Researcher: The target is the DUF721 domain-containing protein from Saezia sanguinis: MKSRHPGARTVQQVLDQSPALTQLTARLQLSKQCLQAVLPLIAPAMRKAVHAGPVEFSTDTTPASGGETAAAPHAYWVLLADNAAVAAKLRQLQPLMLQSLGKTGISLQEIRIQVVPPTT

The starting nanobody, numbered sequentially along the chain, is: QVQLQESGGGLVQPGGSLRLSCAASGSIFLIAIVGWYRQVPGKERELVATIADNGKTNFADSARGRFTISRGNAKNTVYLQMNNLKPEDTAVYYCWSMSIENLLGSTWGQGTQVTVSS

Structure prediction before any mutation:
Amino acid sequence: MKSRHPGARTVQQVLDQSPALTQLTARLQLSKQCLQAVLPLIAPAMRKAVHAGPVEFSTDTTPASGGETAAAPHAYWVLLADNAAVAAKLRQLQPLMLQSLGKTGISLQEIRIQVVPPTT
Amino acid sequence: QVQLQESGGGLVQPGGSLRLSCAASGSIFLIAIVGWYRQVPGKERELVATIADNGKTNFADSARGRFTISRGNAKNTVYLQMNNLKPEDTAVYYCWSMSIENLLGSTWGQGTQVTVSS
């Protein structure tokens, strides 16, 4: 405990004692790494319409993995597009994007491309 | 990196209970998911249960209602409580984790044998 008063905490003490905040910070950093890895595949004019979303985890299983093969939980990355046209282009790039992530050592099985809903 | 060590396996009679422990070391606050798998010789590993960093749990149908998964107070240990054990639960049980530090890669323990037999 770095605080001199038990009920008051510094920012550093909150970070040291907050596994959820540590986890959130690391997820945000990983999401930025994912975007940087795929950005060269995205046309420069389109890049301002593409945004990094969260890294999330799924326990969904797929029956197509084979009869006796146990399905594993996996991570997916949400990639946000400003509109449906950008999203469609990103979906065409998905195999290359997954390949690029793998080359950087990121073990993602899925990119989920979503259109950002309009505000208000 | 993260390392995992299982314990708590053994021989138990049908209907009995057993508690498996998975002790994690290393960058434990960057572990996103911990899970338990089991494997019968000659078959593929199958998922039994998972617990995420936010406490959300999931169970395979074969475990639901009989098994629980929890994290210890120090957060470096995950427990699988197995109740009403059946001969079909006989397997090697593996702890597994996914960590952000390992770029979402898998880490496996060495396994612990559970045998349910009269």
């Amino acid at each position: 405990m770095k605080s001199r008063h038990p009920g008051a905490r510094t920012v550093q003490q909150v970070l040291d004692q907050s596994p959820a905040l540590t986890q959130l910070t690391a997820r945000l950093q990983l999401s930025k790494q994912c975007l940087q890895a795929v950005l060269p595949l995205i046309a420069p004019a389109m890049r301002k319409a593409v945004h990094a979303g969260p890294v999330e985890f799924s326990t969904d299983t797929t029956p197509a993995s084979g009869g006796e093969t146990a399905a594993a939980p996996h991570a997916y990355w949400v990639l946000l597009a400003d509109n449906a046209a950008v999203a469609a282009k990103l979906r065409q790039l998905q195999p290359l994007m997954l390949q690029s992530l793998g080359k950087t050592g990121i073990s993602l099985q899925e990119i989920r491309i979503q259109v950002v809903p309009p505000t208000t | 990196q993260v390392q995992l060590q299982e314990s708590g396996g053994g021989l138990v009679q049908p209907g009995g209970s057993l508690r498996l422990s998975c002790a994690a070391s290393g960058s434990i606050f960057l572990i996103a998911i911990v899970g338990w798998y089991r494997q019968v010789p000659g078959k593929e590993r199958e998922l039994v249960a998972t617990i995420a960093d936010n406490g959300k749990t999931n169970f395979a149908d074969s475990a639901r209602g009989r098994f629980t998964i929890s994290r210890g107070n120090a957060k470096n240990t995950v427990y699988l409580q197995m109740n009403n054990l059946k001969p079909e639960d006989t397997a090697v049980y593996y702890c597994w984790s996914m960590s952000i530090e390992n770029l979402l890669g898998s880490t496996w323990g060495q396994g612990t044998q559970v045998t349910v037999s009269s």

Modeller: All structures and changes in binding discussed here are computed predictions, not measurements.

Researcher: The first candidate is I31->N in the binder's CDR1, where isoleucine makes a backbone hydrogen bond to target Q23. How does it fare?

Modeller: The change is predicted to be beneficial. N31 rests against target Q23, hydrogen-bonds to its backbone and also bonds to target R27. A small amide probably suits these polar helix residues better than a hydrocarbon does. This becomes the parent sequence.

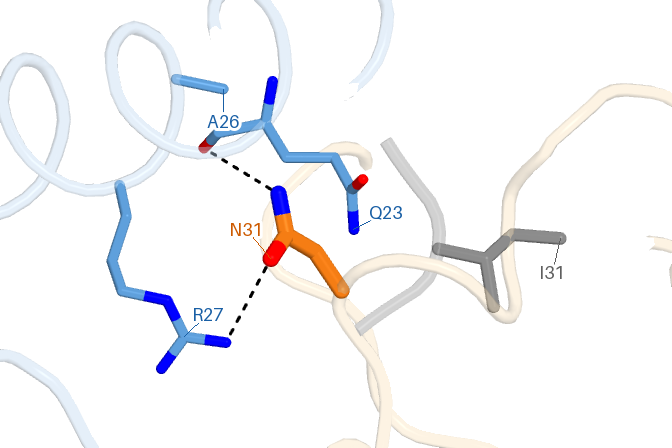
I31->N beside target Q23 and R27, with the old side chain gray, the new one orange and target residues blue. Dashes in these pictures mark polar contacts in a single prediction; only those that persist from model to model count as bonds in the text.

Researcher: What about N31->Y + L104->I? Besides N31's bonds, that involves CDR3's L104, which sits against target L30, V55, F57, A75, S107 and L108.

Modeller: It underperforms badly in silico. Y31 still touches target Q23 but makes neither hydrogen bond, while I104 loses target V55 and F57. Lost polar pairing and a poorer hydrophobic fit could both contribute.

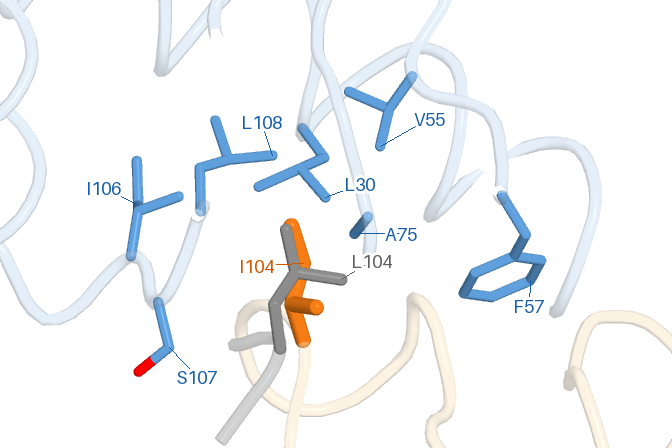
L104->I among target L30, V55, F57, A75 and L108.

Researcher: In CDR2, D53 forms a salt bridge with target R27 and touches F57. In CDR3, M98 lies against target F57, H74 and A75. What does D53->W + M98->A do?

Modeller: The pair is predicted to be strongly deleterious. No reliable bound arrangement emerges, so I can't describe new contacts. Removing a charge partner and shrinking a hydrophobic side chain are both plausible causes.

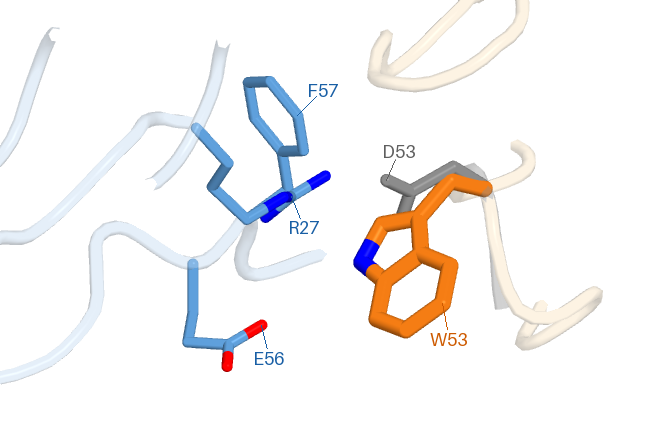
D53->W near target R27 and F57, with the variant laid onto the earlier design's pose.

Researcher: Next is L30->G + A32->P in CDR1. Binder L30 touches target Q23 and bonds to it through the backbone, while A32 only grazes target F57.

Modeller: This candidate underperforms in silico. P32 settles against target F57, but G30 has no lasting contact, and N31 loses its bonds to target Q23 and R27. Glycine loosens a backbone and proline constrains it, so the loop may be shifting.

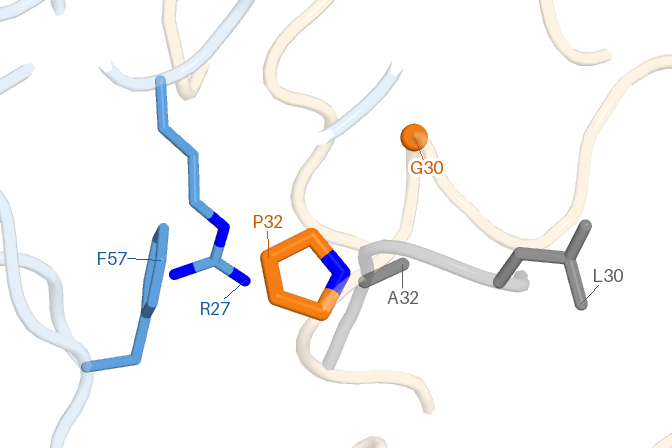
L30->G + A32->P near target R27 and F57, with the old binder laid onto the new pose.

Researcher: And I33->P + D53->W? Binder I33 contacts target F57 and T59, and D53 has its bridge to target R27.

Modeller: Together they are predicted to be deleterious. P33 meets target F57 and P73, and W53 lies against target T59 with no salt bridge. Binder L30 and N31 also lose their bonds to target Q23. The new packing apparently fails to replace those polar links.

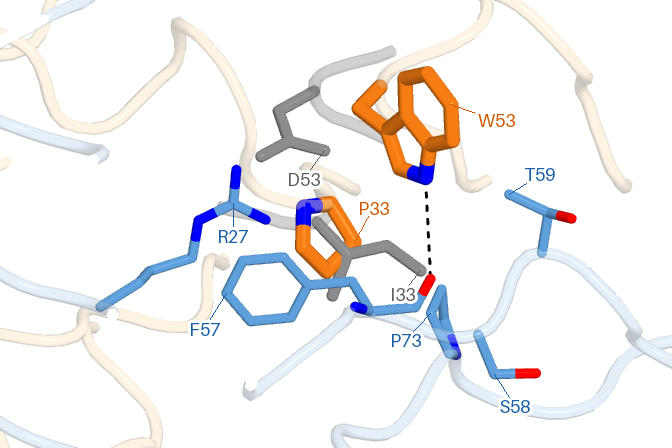
I33->P + D53->W with target R27, F57, T59 and P73.

Researcher: Consider N31->I + I33->N + M98->L. These residues currently meet target Q23 and R27, F57 and T59, and F57, H74 and A75, respectively.

Modeller: That underperforms by a wide margin in silico. I31 hardly reaches target Q23, N33 keeps only F57, and L98 loses A75. Putting a hydrocarbon by the polar helix and an amide by an aromatic ring looks mismatched, though the three effects can't be separated.

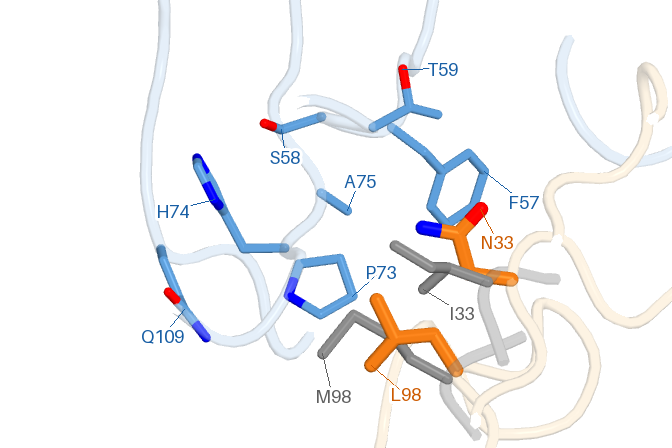
M98->L and I33->N near target F57, T59, H74 and A75.

Researcher: Within CDR3, take M98->I + L103->H + G105->V. M98 covers target F57, H74 and A75. L103 touches target G105 and I106 and has a backbone-to-backbone bond with S107, which the binder's G105 just brushes.

Modeller: This one outperforms the parent sequence in silico and replaces it. I98 retains all three partners. H103 keeps the backbone bond, lies against target L30 and I106, and adds a hydrogen bond to Q33. V105 makes little contact. Histidine's ability to both pack and bond may help, but the gain belongs to the set.

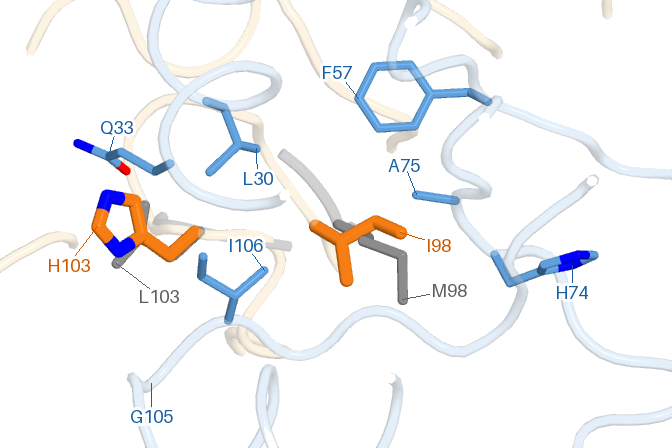
L103->H and M98->I with target L30, Q33, F57, H74, A75 and I106.

Researcher: How about L30->F + I98->G? Binder L30 contacts target Q23, and I98 sits on target F57, H74 and A75.

Modeller: The predicted effect is severely deleterious, and the complex has no dependable pose. Glycine removes the side chain from that patch, echoing the earlier candidate with alanine there, although the bulkier F30 may share responsibility.

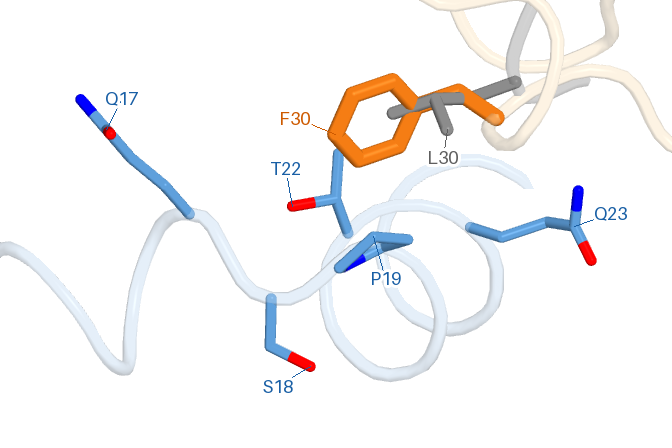
L30->F near target P19, T22 and Q23.

Researcher: D53->N + I100->L looks conservative. D53 pairs with target R27, and CDR3's I100 touches target A26, R27, L30, V55 and F57.

Modeller: In silico, it underperforms heavily. L100 keeps the same partners and N53 still touches target F57, but the salt bridge disappears, as does N31's bond to target R27. That points toward the missing negative charge, without excluding an effect of leucine's shape.

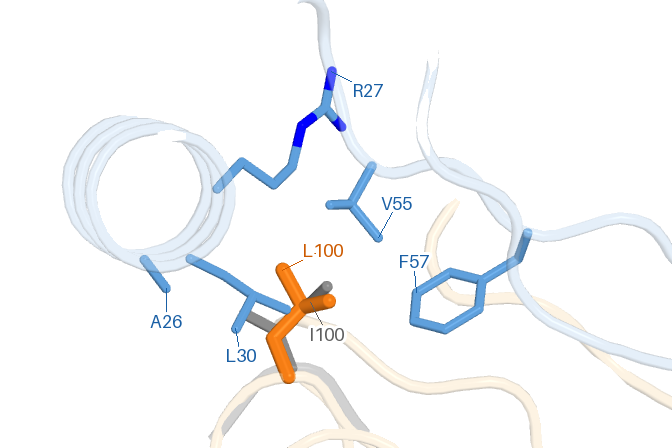
I100->L among target A26, R27, L30, V55 and F57.

Researcher: N31->I + H103->L restores two starting residues. At present N31 bonds to target Q23 and R27, and H103 to target Q33 and S107. What happens?

Modeller: The reversion is predicted to be deleterious. I31 touches target Q23, A26, R27 and F57 but loses both hydrogen bonds. L103 keeps the backbone link to target S107 while giving up Q33 and L30. Broader packing at position 31 seems a poor exchange for polar pairing.

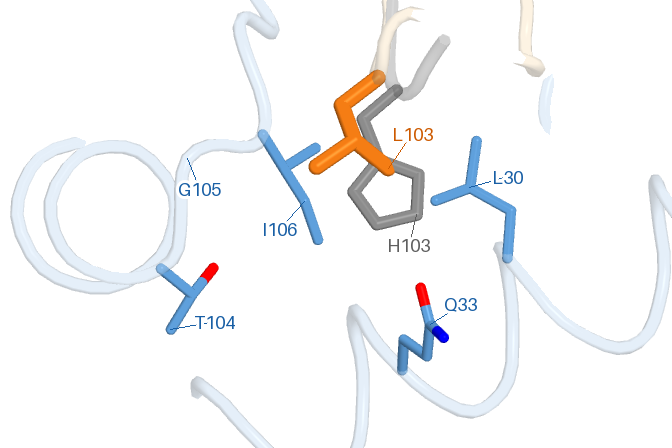
H103->L beside target L30, Q33, G105 and I106.

Researcher: Now I98->L + V105->F. I98 has its three partners, target F57, H74 and A75, whereas V105 only skims target G105 and S107.

Modeller: It underperforms the parent sequence in silico. F105 makes fuller contact with those two residues, but L98 holds only target H74. Leucine branches farther from the backbone than isoleucine and may fit this patch less well.

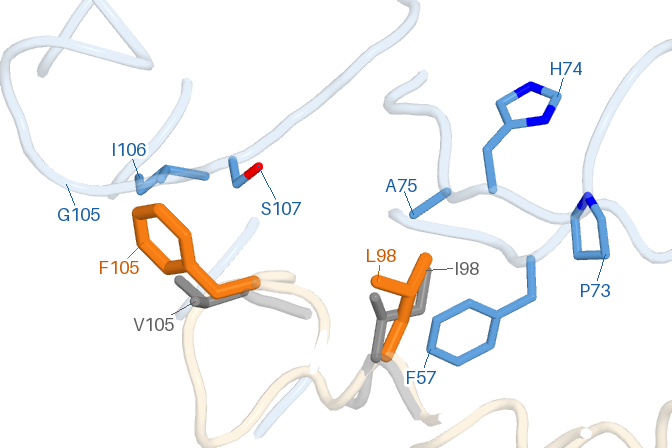
I98->L + V105->F near target F57, H74, A75, G105 and S107.

Researcher: What of L30->W + I98->V, with binder L30 on target Q23 and I98 again on target F57, H74 and A75?

Modeller: Those changes are predicted to be deleterious. W30 keeps the backbone bond and reaches target P19, but V98 scarcely meets target F57 and A75, and H103 loses its bond to target Q33. Valine, one carbon smaller, is probably too short, though tryptophan's part is unresolved.

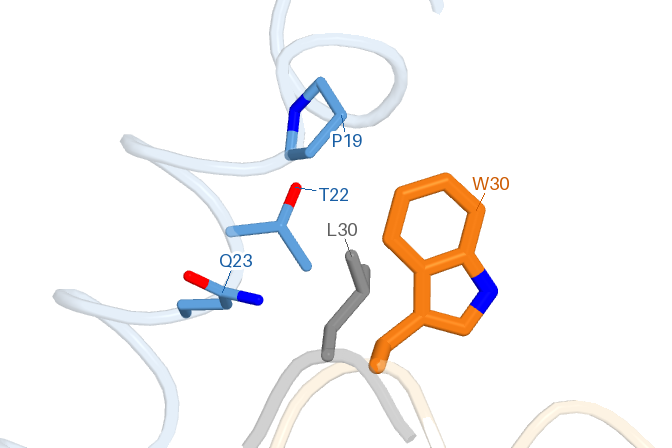
L30->W beside target P19, T22 and Q23.

Researcher: Then there is H103->P alone. The histidine rests on target L30 and I106 and bonds to Q33 and the S107 backbone.

Modeller: A large deleterious effect is predicted. P103 preserves only the backbone bond, and binder I98 loses target F57 and H74. That bond alone appears insufficient: proline removes histidine's contacts and may also distort CDR3.

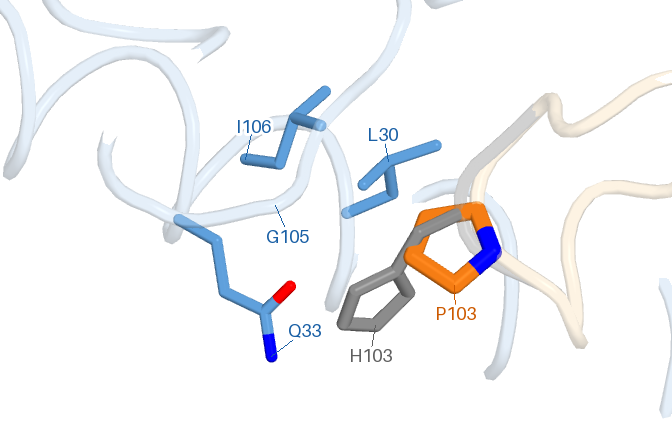
H103->P with target L30, Q33, G105 and I106.

Researcher: And A32->P + H103->I? A32 lightly touches target F57, while H103 engages target L30, Q33, I106 and S107.

Modeller: This candidate greatly underperforms in silico. I103 touches target G105 and I106 and keeps the S107 bond, but loses L30 and Q33. P32 contacts target F57, while binder L30 and N31 lose their bonds to target Q23. Both candidates with P32 show that loss, suggesting that proline displaces CDR1.

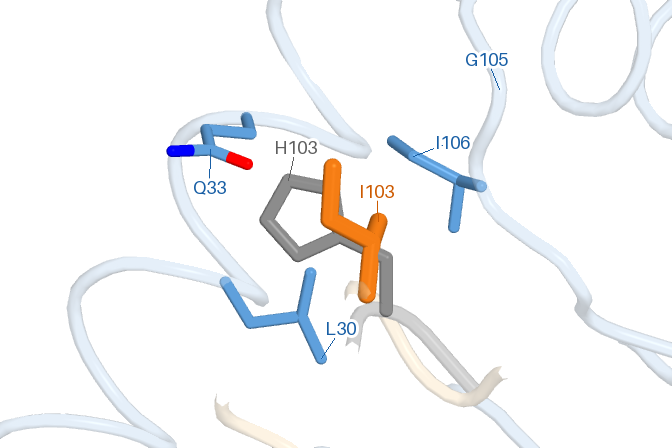
H103->I near target L30, Q33, G105 and I106.

Researcher: Take D53->M + K56->R + L104->I. D53 bridges to target R27, CDR2's K56 grazes target T59 and D60, and L104 contacts target L30, F57, A75 and L108.

Modeller: The combination is predicted to be highly deleterious. With no trustworthy pose, contacts can't explain it. Losing the aspartate and altering L104 both recur from earlier underperforming candidates, and R56 can't be judged separately.

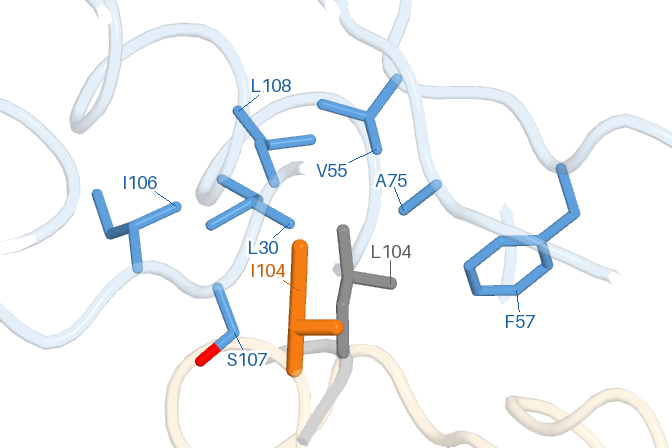
L104->I with target L30, V55, F57, A75 and L108.

Researcher: What about L30->T + N58->G? Binder L30 has its packing and backbone bond with target Q23, and CDR2's N58 lies against target T59.

Modeller: The pair outperforms in silico and becomes the parent sequence. T30 and G58 make only faint contacts themselves. However, binder T50 now meets target T59, and both the backbone of binder F59 and framework R64 hydrogen-bond to target T61. Removing the side chain at 58 may let this target loop approach, though neither change is isolated.

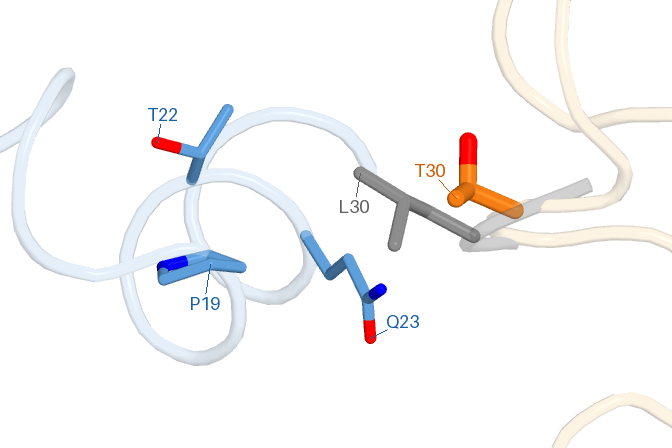
L30->T beside target P19, T22 and Q23.

Researcher: Which design is best overall?

Modeller: That last candidate, carrying L30->T + I31->N + N58->G + M98->I + L103->H + G105->V. It far outperforms the starting nanobody in silico, with a confidently predicted interface. Its sequence is: QVQLQESGGGLVQPGGSLRLSCAASGSIFTNAIVGWYRQVPGKERELVATIADNGKTGFADSARGRFTISRGNAKNTVYLQMNNLKPEDTAVYYCWSISIENHLVSTWGQGTQVTVSS

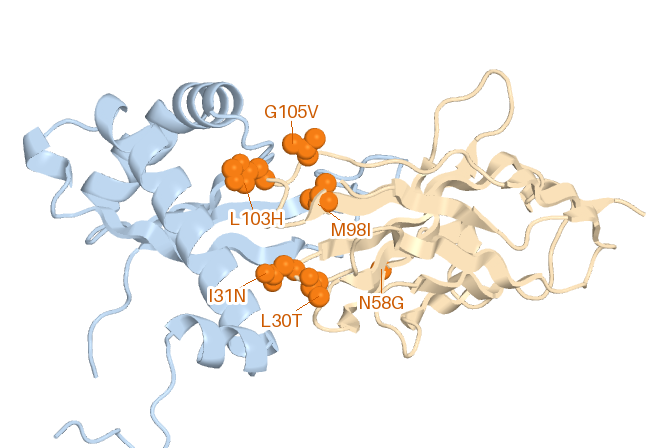
The whole final complex, with the target pale blue, the binder pale orange and side chains that differ from the start as orange spheres.

Researcher: So what does this target want from a binder?

Modeller: The predictions favor polar partners for the helix bearing target Q23 and R27: a small amide at binder position 31 and a negative charge at 53. Every candidate replacing D53 underperforms, although each carries other changes too.

Beside that, they favor well-fitted hydrophobic side chains. Binder I33, I98, I100 and L104 cover the surface formed by target L30, V55, F57, A75 and L108, while binder L47, T50 and W96 gather around target P73. Histidine is preferred at 103, against target L30 and I106 with a backbone bond to S107, though its Q33 bond is not evident in the final model. Glycine at 58, paired with threonine at 30, accompanies extra bonds to target T61.

The predictions argue against proline at 103 and, less directly, proline in CDR1, aromatics at 30 and small residues at 98. Even exchanges between leucine and isoleucine at 98, 100 and 104 deserve caution, since shape appears to matter as well as hydrophobicity.